Side-chain replacements in an antibody against a DUF721 protein

The starting design is an antibody Fv modelled against a largely helical surface of a DUF721 domain-containing protein from Thermotogales. Structures and outcomes here all reflect a model's predictions, and none is a laboratory measurement.

Target: MLTLKNAIKELSRTNSFFQKVYFLSILSEKSQEIFGQIIAKHIKFIEYKEGTLSIECDDCIWASEIRKMSRQIKKRIYNIVQIKVDKIIVSC

Starting design: VH: QVQLQQPGAELVKPGASVKMSCKASGYTFTDHHMTWVKQRPGQGLEWIGDIISDDGNTNYNEKFKSKATLTVDTSSSTAYMQLRSLTSEDSAVYYCARIDFDLDNLLSLSAYWGQGTSVTVSS VL: DIVLTQSPVSLAVSLGQRATISCRASESLDAGGLSRLYWYQQKPGQAPKLLIYRASNLQSGIPARFSGSGSRTDFTLTIHPVEADDVATYYCQQDIPEGSTFGGGTKLEIK

Numbering runs sequentially along each chain. The heavy chain faces a basic stretch of the target: heavy Asp31 pairs with target Arg71 and Lys75, heavy Asp50 with Lys68, and heavy Asp54 with Lys74, while heavy Leu103 lies against Met69, Gln72 and Ile73. The light chain covers target Asp59, Ile61, Trp62, Ser64 and Glu65. Each step makes one replacement in the incumbent, the best design so far, and is judged against it.

1. What does heavy p.Ile52Phe do in CDR-H2? The variant is inferior by the score. Ile52 rests against target Lys68, whereas with phenylalanine the complex cannot be placed reliably. The ring may be too bulky for this spot, though there are no dependable new contacts to check.

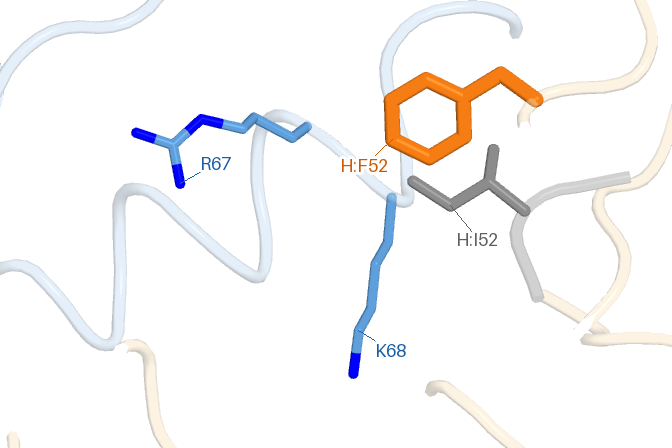
Heavy p.Ile52Phe near target Arg67 and Lys68, with the old side chain gray, the new one orange and target residues blue. The close-ups each come from a single predicted structure, whose polar contacts are dashed; the text counts only contacts that most of the models share.

2. How does heavy p.His32Gln fare in CDR-H1? By the score it is inferior. His32 only grazes target Lys68 and Gln72, yet glutamine leaves the binding arrangement uncertain. Such slight contacts do not explain the loss; perhaps the histidine supports the loop's shape.

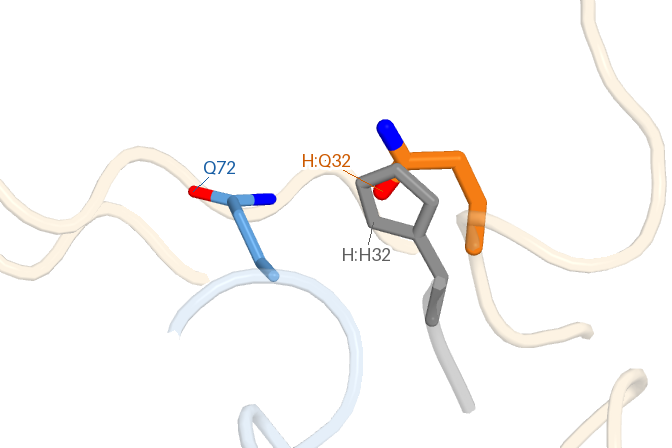
Heavy p.His32Gln beside target Gln72.

3. What follows from light p.Arg36Lys in CDR-L1? The score is about level. Like arginine, lysine touches target Ile61 and forms a salt bridge with Glu65, although it packs less against the latter. Heavy Asp54 loses its bridge to target Lys74, and light Gly32 its backbone hydrogen bond to Trp62, at no evident cost.

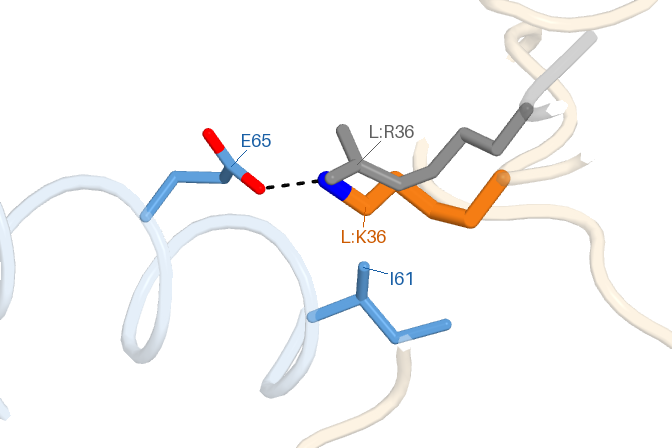
Light p.Arg36Lys with target Ile61 and Glu65.

4. In the same loop, what is the effect of light p.Gly32Lys? It ties with the incumbent. Glycine makes backbone hydrogen bonds with target Asp59 and Trp62; lysine keeps the second and leans on target Asp58 without forming a salt bridge. The exchange seems even, and Gly32 stays.

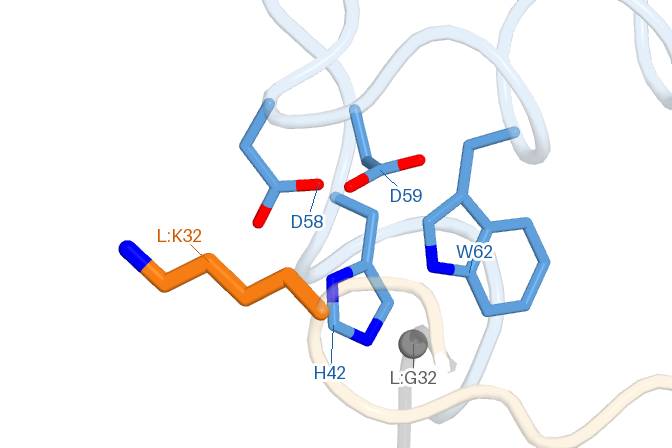
Light p.Gly32Lys among target His42, Asp58, Asp59 and Trp62.

5. And light p.Leu34Ile, also in CDR-L1? The two designs are comparable. Either isomer packs against target Trp62, suggesting that the indole accepts an aliphatic partner regardless of where it branches. Leu34 is retained.

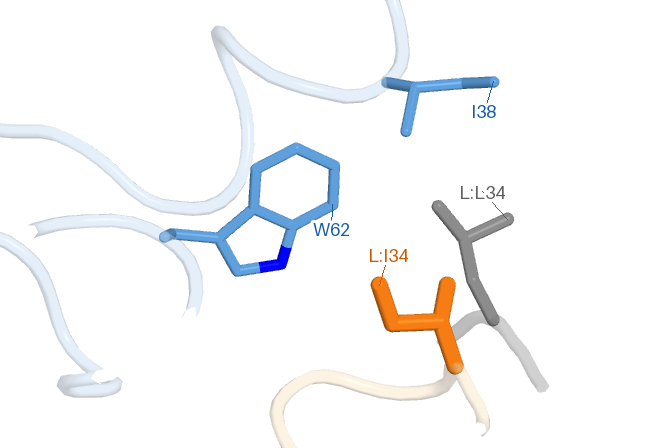
Light p.Leu34Ile near target Ile38 and Trp62.

6. Where does heavy p.His33Val, in CDR-H1, leave the design? It is superior by the score and becomes the incumbent. Both residues contact target Lys68, so no new partner accounts for the gain. A small nonpolar group may suit the lysine's hydrocarbon stem better than a polar ring does.

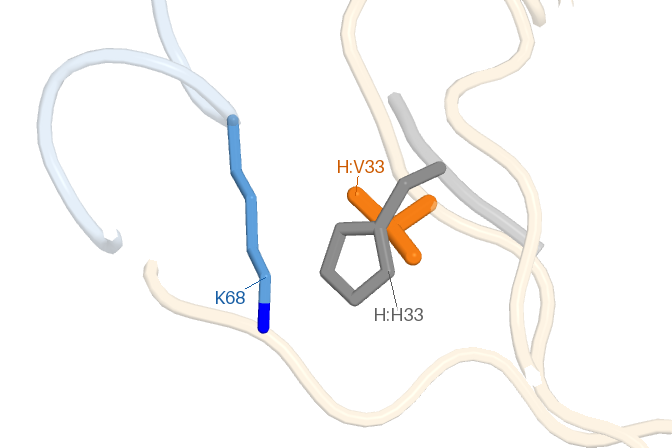
Heavy p.His33Val against target Lys68.

7. What happens with heavy p.Asp31Val, two positions earlier? The result is greatly inferior by the score. In the incumbent, Asp31 forms a salt bridge with target Lys75 and a backbone hydrogen bond with Gln72, packing against both. Valine yields no trustworthy arrangement of the complex, plausibly because it offers this basic patch neither charge nor polarity.

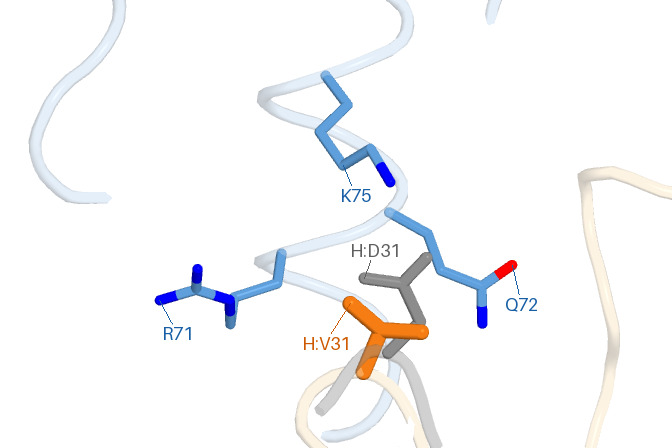
Heavy p.Asp31Val with target Arg71, Gln72 and Lys75.

8. How does heavy p.Asp31Tyr compare? The score marks it inferior. Tyrosine preserves the backbone bond to target Gln72 and spreads across Arg71, Gln72 and Lys75, but cannot form aspartate's salt bridge. Broader packing apparently does not repay the missing charge.

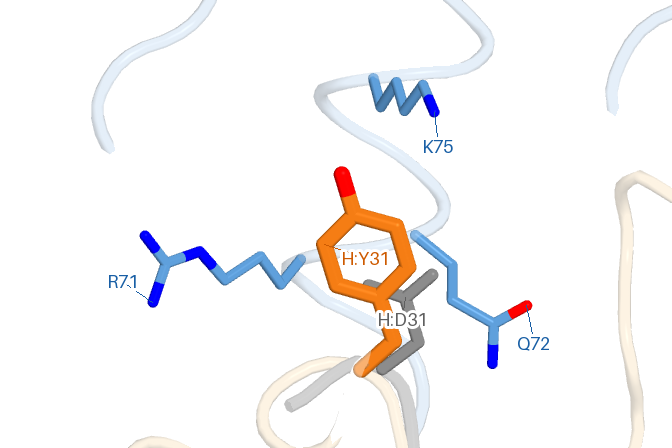
Heavy p.Asp31Tyr beside target Arg71, Gln72 and Lys75.

9. What comes of light p.Pro97Gln in CDR-L3? This variant is inferior by the score. Proline sits against target Ile61 and Ser64, while glutamine finds no lasting partner. Heavy Phe101 also loses its backbone bond to target Gln72, though heavy Asp50 regains its bridge to Lys68. Proline's compact ring probably supplies both nonpolar contact and loop stiffness.

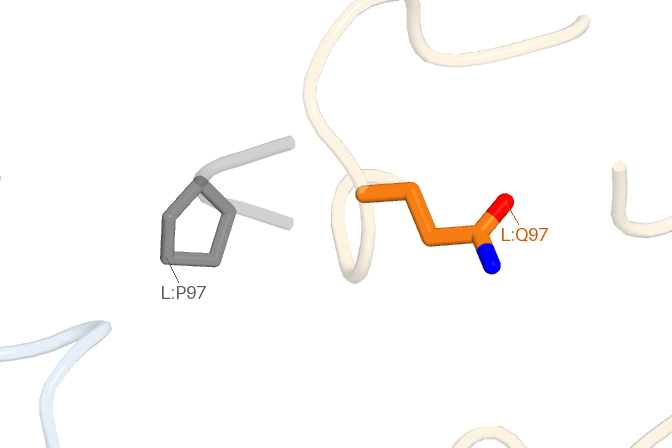
Light p.Pro97Gln, with the old binder overlaid on the new pose and no target residue near enough to draw.

10. What does heavy p.Thr30Leu bring to CDR-H1? The score finds it superior, and it is carried forward with heavy Val33. Threonine hydrogen-bonds to target Arg71; leucine packs against it instead, and neighbouring heavy Asp31 recovers its salt bridge to that arginine. Leucine may help position Arg71 for the acid. Heavy Leu103 meanwhile loses contact with target Met69.

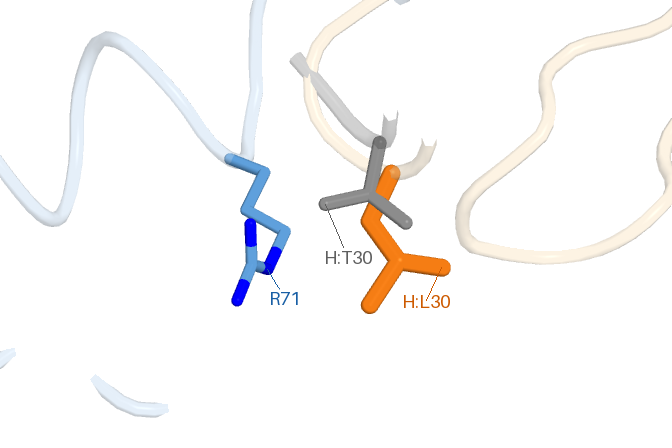
Heavy p.Thr30Leu next to target Arg71.

11. How does CDR-H3 respond to heavy p.Leu103Gln? The design is inferior by the score. The backbone bond to target Gln72 survives, but leucine's packing on Gln72, Ile73 and Arg76 disappears. Heavy Phe101 loses its own bond to target Gln72, and heavy Asp104 its bridge to Arg76. Despite fresh packing elsewhere, a polar amide seems a poor match for this partly hydrophobic site.

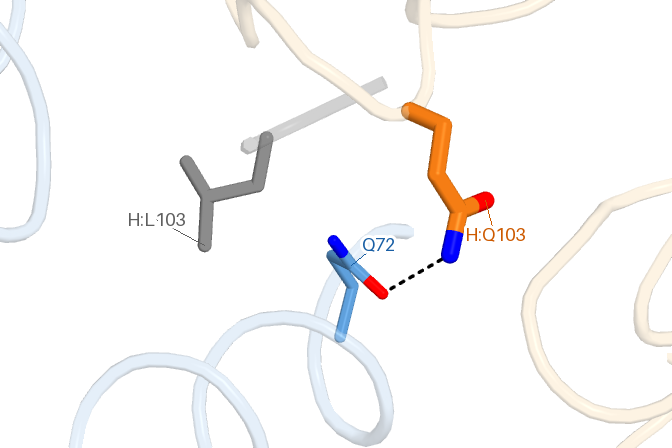
Heavy p.Leu103Gln near target Gln72, with the old binder overlaid on the new pose.

12. What about heavy p.Phe101Tyr in that loop? The score is essentially unchanged, so Phe101 remains. Both residues make a backbone hydrogen bond with target Gln72, and tyrosine also touches Glu65. The added hydroxyl appears tolerated without being useful.

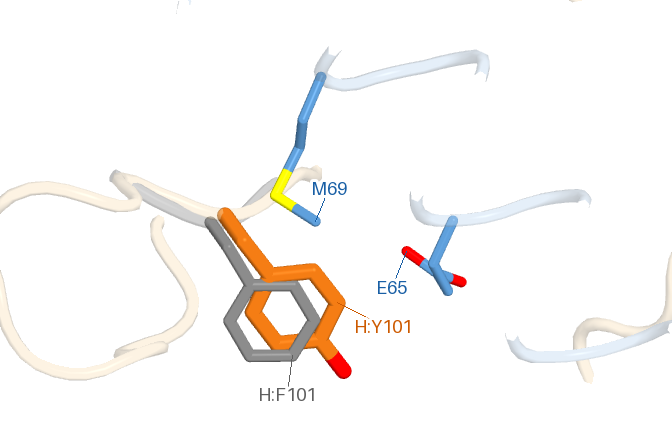
Heavy p.Phe101Tyr with target Glu65 and Met69.

13. With heavy Leu30 now present, how does heavy p.Asp31Tyr perform? Once more it is inferior by the score. Tyrosine packs on target Arg71, Gln72 and Lys75, keeps the backbone bond and even hydrogen-bonds to Lys75. However, aspartate's bridges to Arg71 and Lys75 are gone, and heavy Leu30 no longer touches Arg71. A neutral hydrogen bond seems an inadequate substitute.

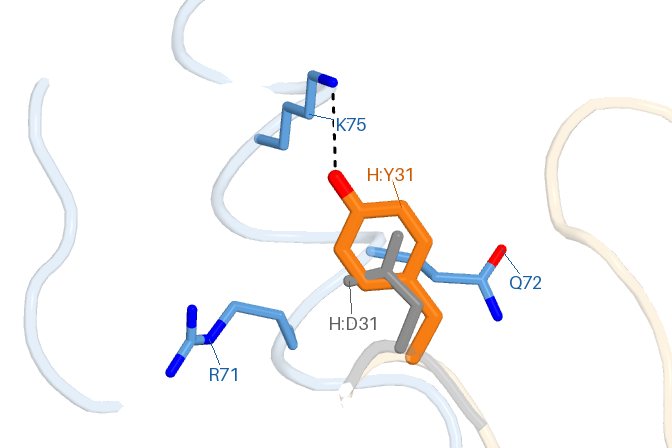
Heavy p.Asp31Tyr among target Arg71, Gln72 and Lys75.

14. What is the result of heavy p.Asp31Glu? It draws roughly level, and Asp31 is kept. Glutamate retains the bridge to target Lys75 and the backbone bond to Gln72. It merely packs on Arg71, which now pairs with heavy Asp54. Negative charge thus appears to matter more here than exact length.

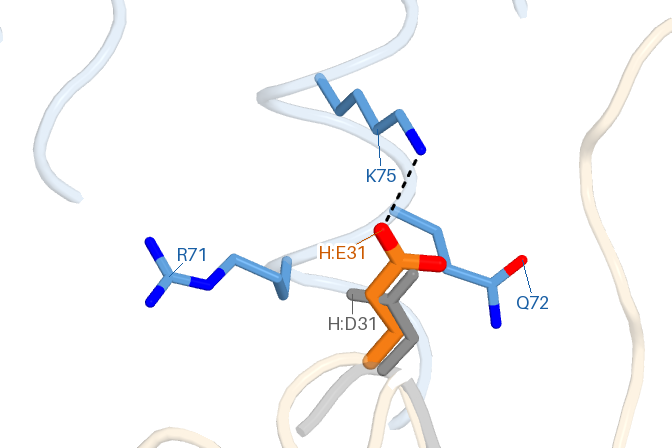
Heavy p.Asp31Glu facing target Arg71, Gln72 and Lys75.

15. How does heavy p.Leu107Ile, in CDR-H3, turn out? There is little difference by the score. Leucine touches target Ile39, and isoleucine makes no persistent contact with the target. That contact probably contributes little, but Leu107 stays.

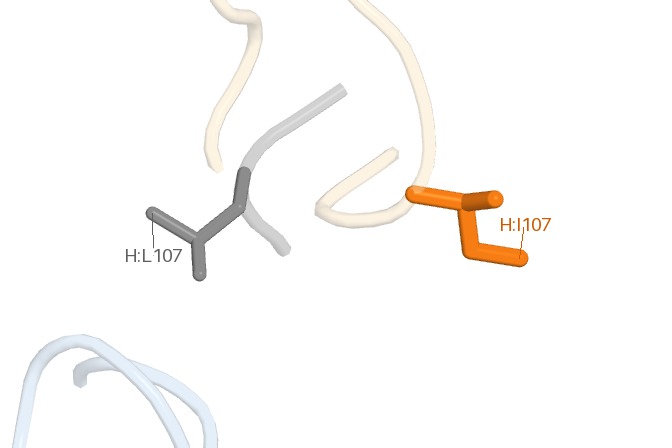
Heavy p.Leu107Ile, with the old binder overlaid on the new pose and no target residue within drawing range.

16. Back in CDR-H1, what does heavy p.Asp31Gly do? By the score it is inferior by a wide margin. Glycine removes the side chain that bridges target Arg71 and Lys75, and the model no longer settles on a convincing complex. Extra loop flexibility may compound the lost charge.

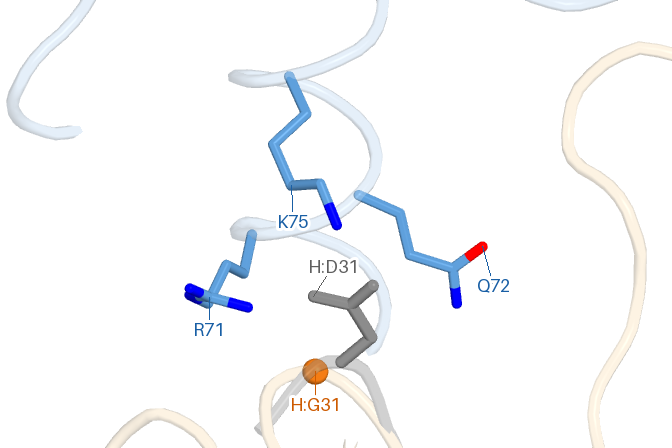
Heavy p.Asp31Gly near target Arg71, Gln72 and Lys75, with the variant overlaid on the earlier design's pose.

17. Where does heavy p.Asp31Asn stand? It proves inferior by the score. Asparagine keeps the packing and backbone bond at target Gln72 and hydrogen-bonds to Arg71, but both salt bridges vanish. Because it is nearly the same shape as aspartate, this is the clearest sign that the charge itself counts.

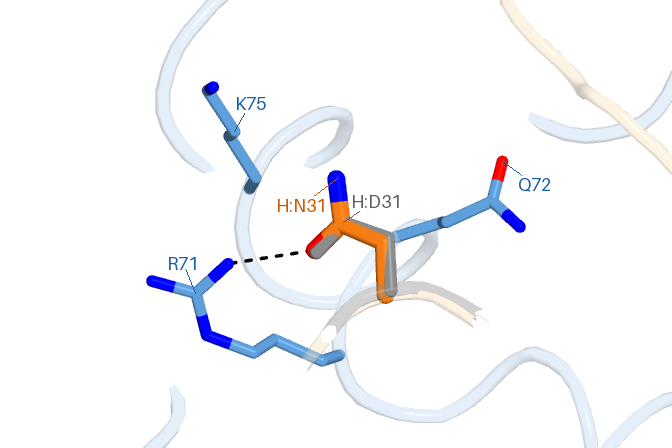
Heavy p.Asp31Asn alongside target Arg71, Gln72 and Lys75.

18. What does light p.Arg36Leu change in CDR-L1? The design is superior by the score and replaces the incumbent. Leucine maintains contact with target Ile61 and gives up the salt bridge to Glu65, while heavy Leu103 and Leu106 gain packing on target Met69. Since lysine only matched arginine, a shorter, uncharged side chain may let the neighbouring nonpolar surfaces fit together better.

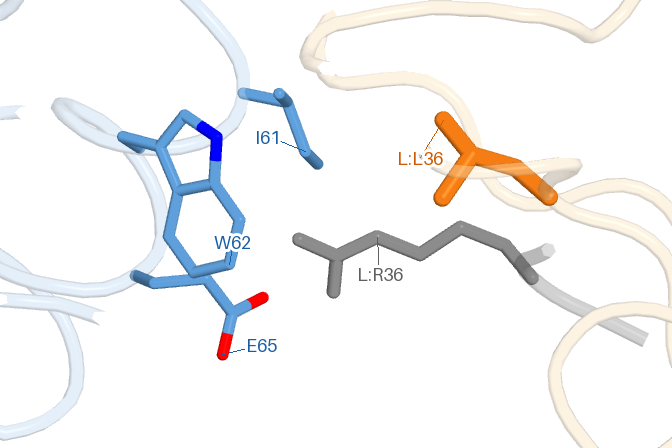
Light p.Arg36Leu with target Ile61, Trp62 and Glu65.

The best design overall combines heavy p.Thr30Leu, heavy p.His33Val and light p.Arg36Leu. It is far superior to the start by the score, and its interface is predicted with confidence.

Final design: VH: QVQLQQPGAELVKPGASVKMSCKASGYTFLDHVMTWVKQRPGQGLEWIGDIISDDGNTNYNEKFKSKATLTVDTSSSTAYMQLRSLTSEDSAVYYCARIDFDLDNLLSLSAYWGQGTSVTVSS VL: DIVLTQSPVSLAVSLGQRATISCRASESLDAGGLSLLYWYQQKPGQAPKLLIYRASNLQSGIPARFSGSGSRTDFTLTIHPVEADDVATYYCQQDIPEGSTFGGGTKLEIK

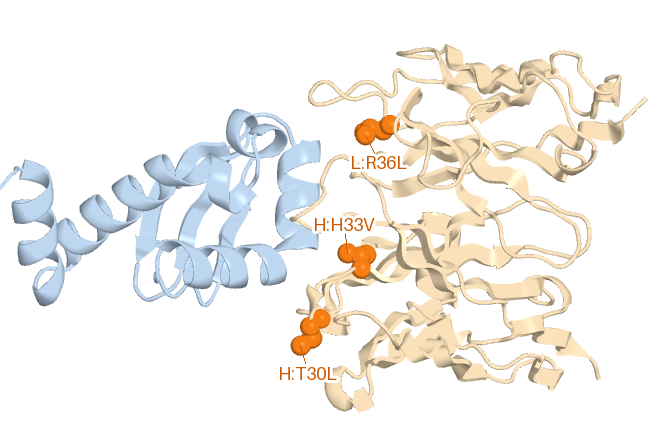
The whole final complex, with the target pale blue, the binder pale orange and side chains that differ from the start as orange spheres.

For this target, the predictions favor an acid at heavy 31, aspartate or glutamate, facing target Arg71 and Lys75. Around it they favor aliphatic side chains: leucine at heavy 30 against Arg71, valine at heavy 33 against Lys68, and leucine at heavy 103 across Met69, Gln72, Ile73 and Arg76. Heavy Asp54 and Asp104 add modelled salt bridges to target Lys74 and Arg76, though neither was varied. Target Gln72 makes backbone hydrogen bonds with heavy 31, 101 and 103.

On the light side, the predictions favor Leu36 and Pro97 against target Ile61, with leucine or isoleucine at 34 on Trp62. Light 36 needs no positive charge, and in the final model target Glu65 pairs with light Arg54 instead. The changes they disfavor are neutral residues at heavy 31, especially valine or glycine, phenylalanine at heavy 52, and glutamine at heavy 32, heavy 103 or light 97.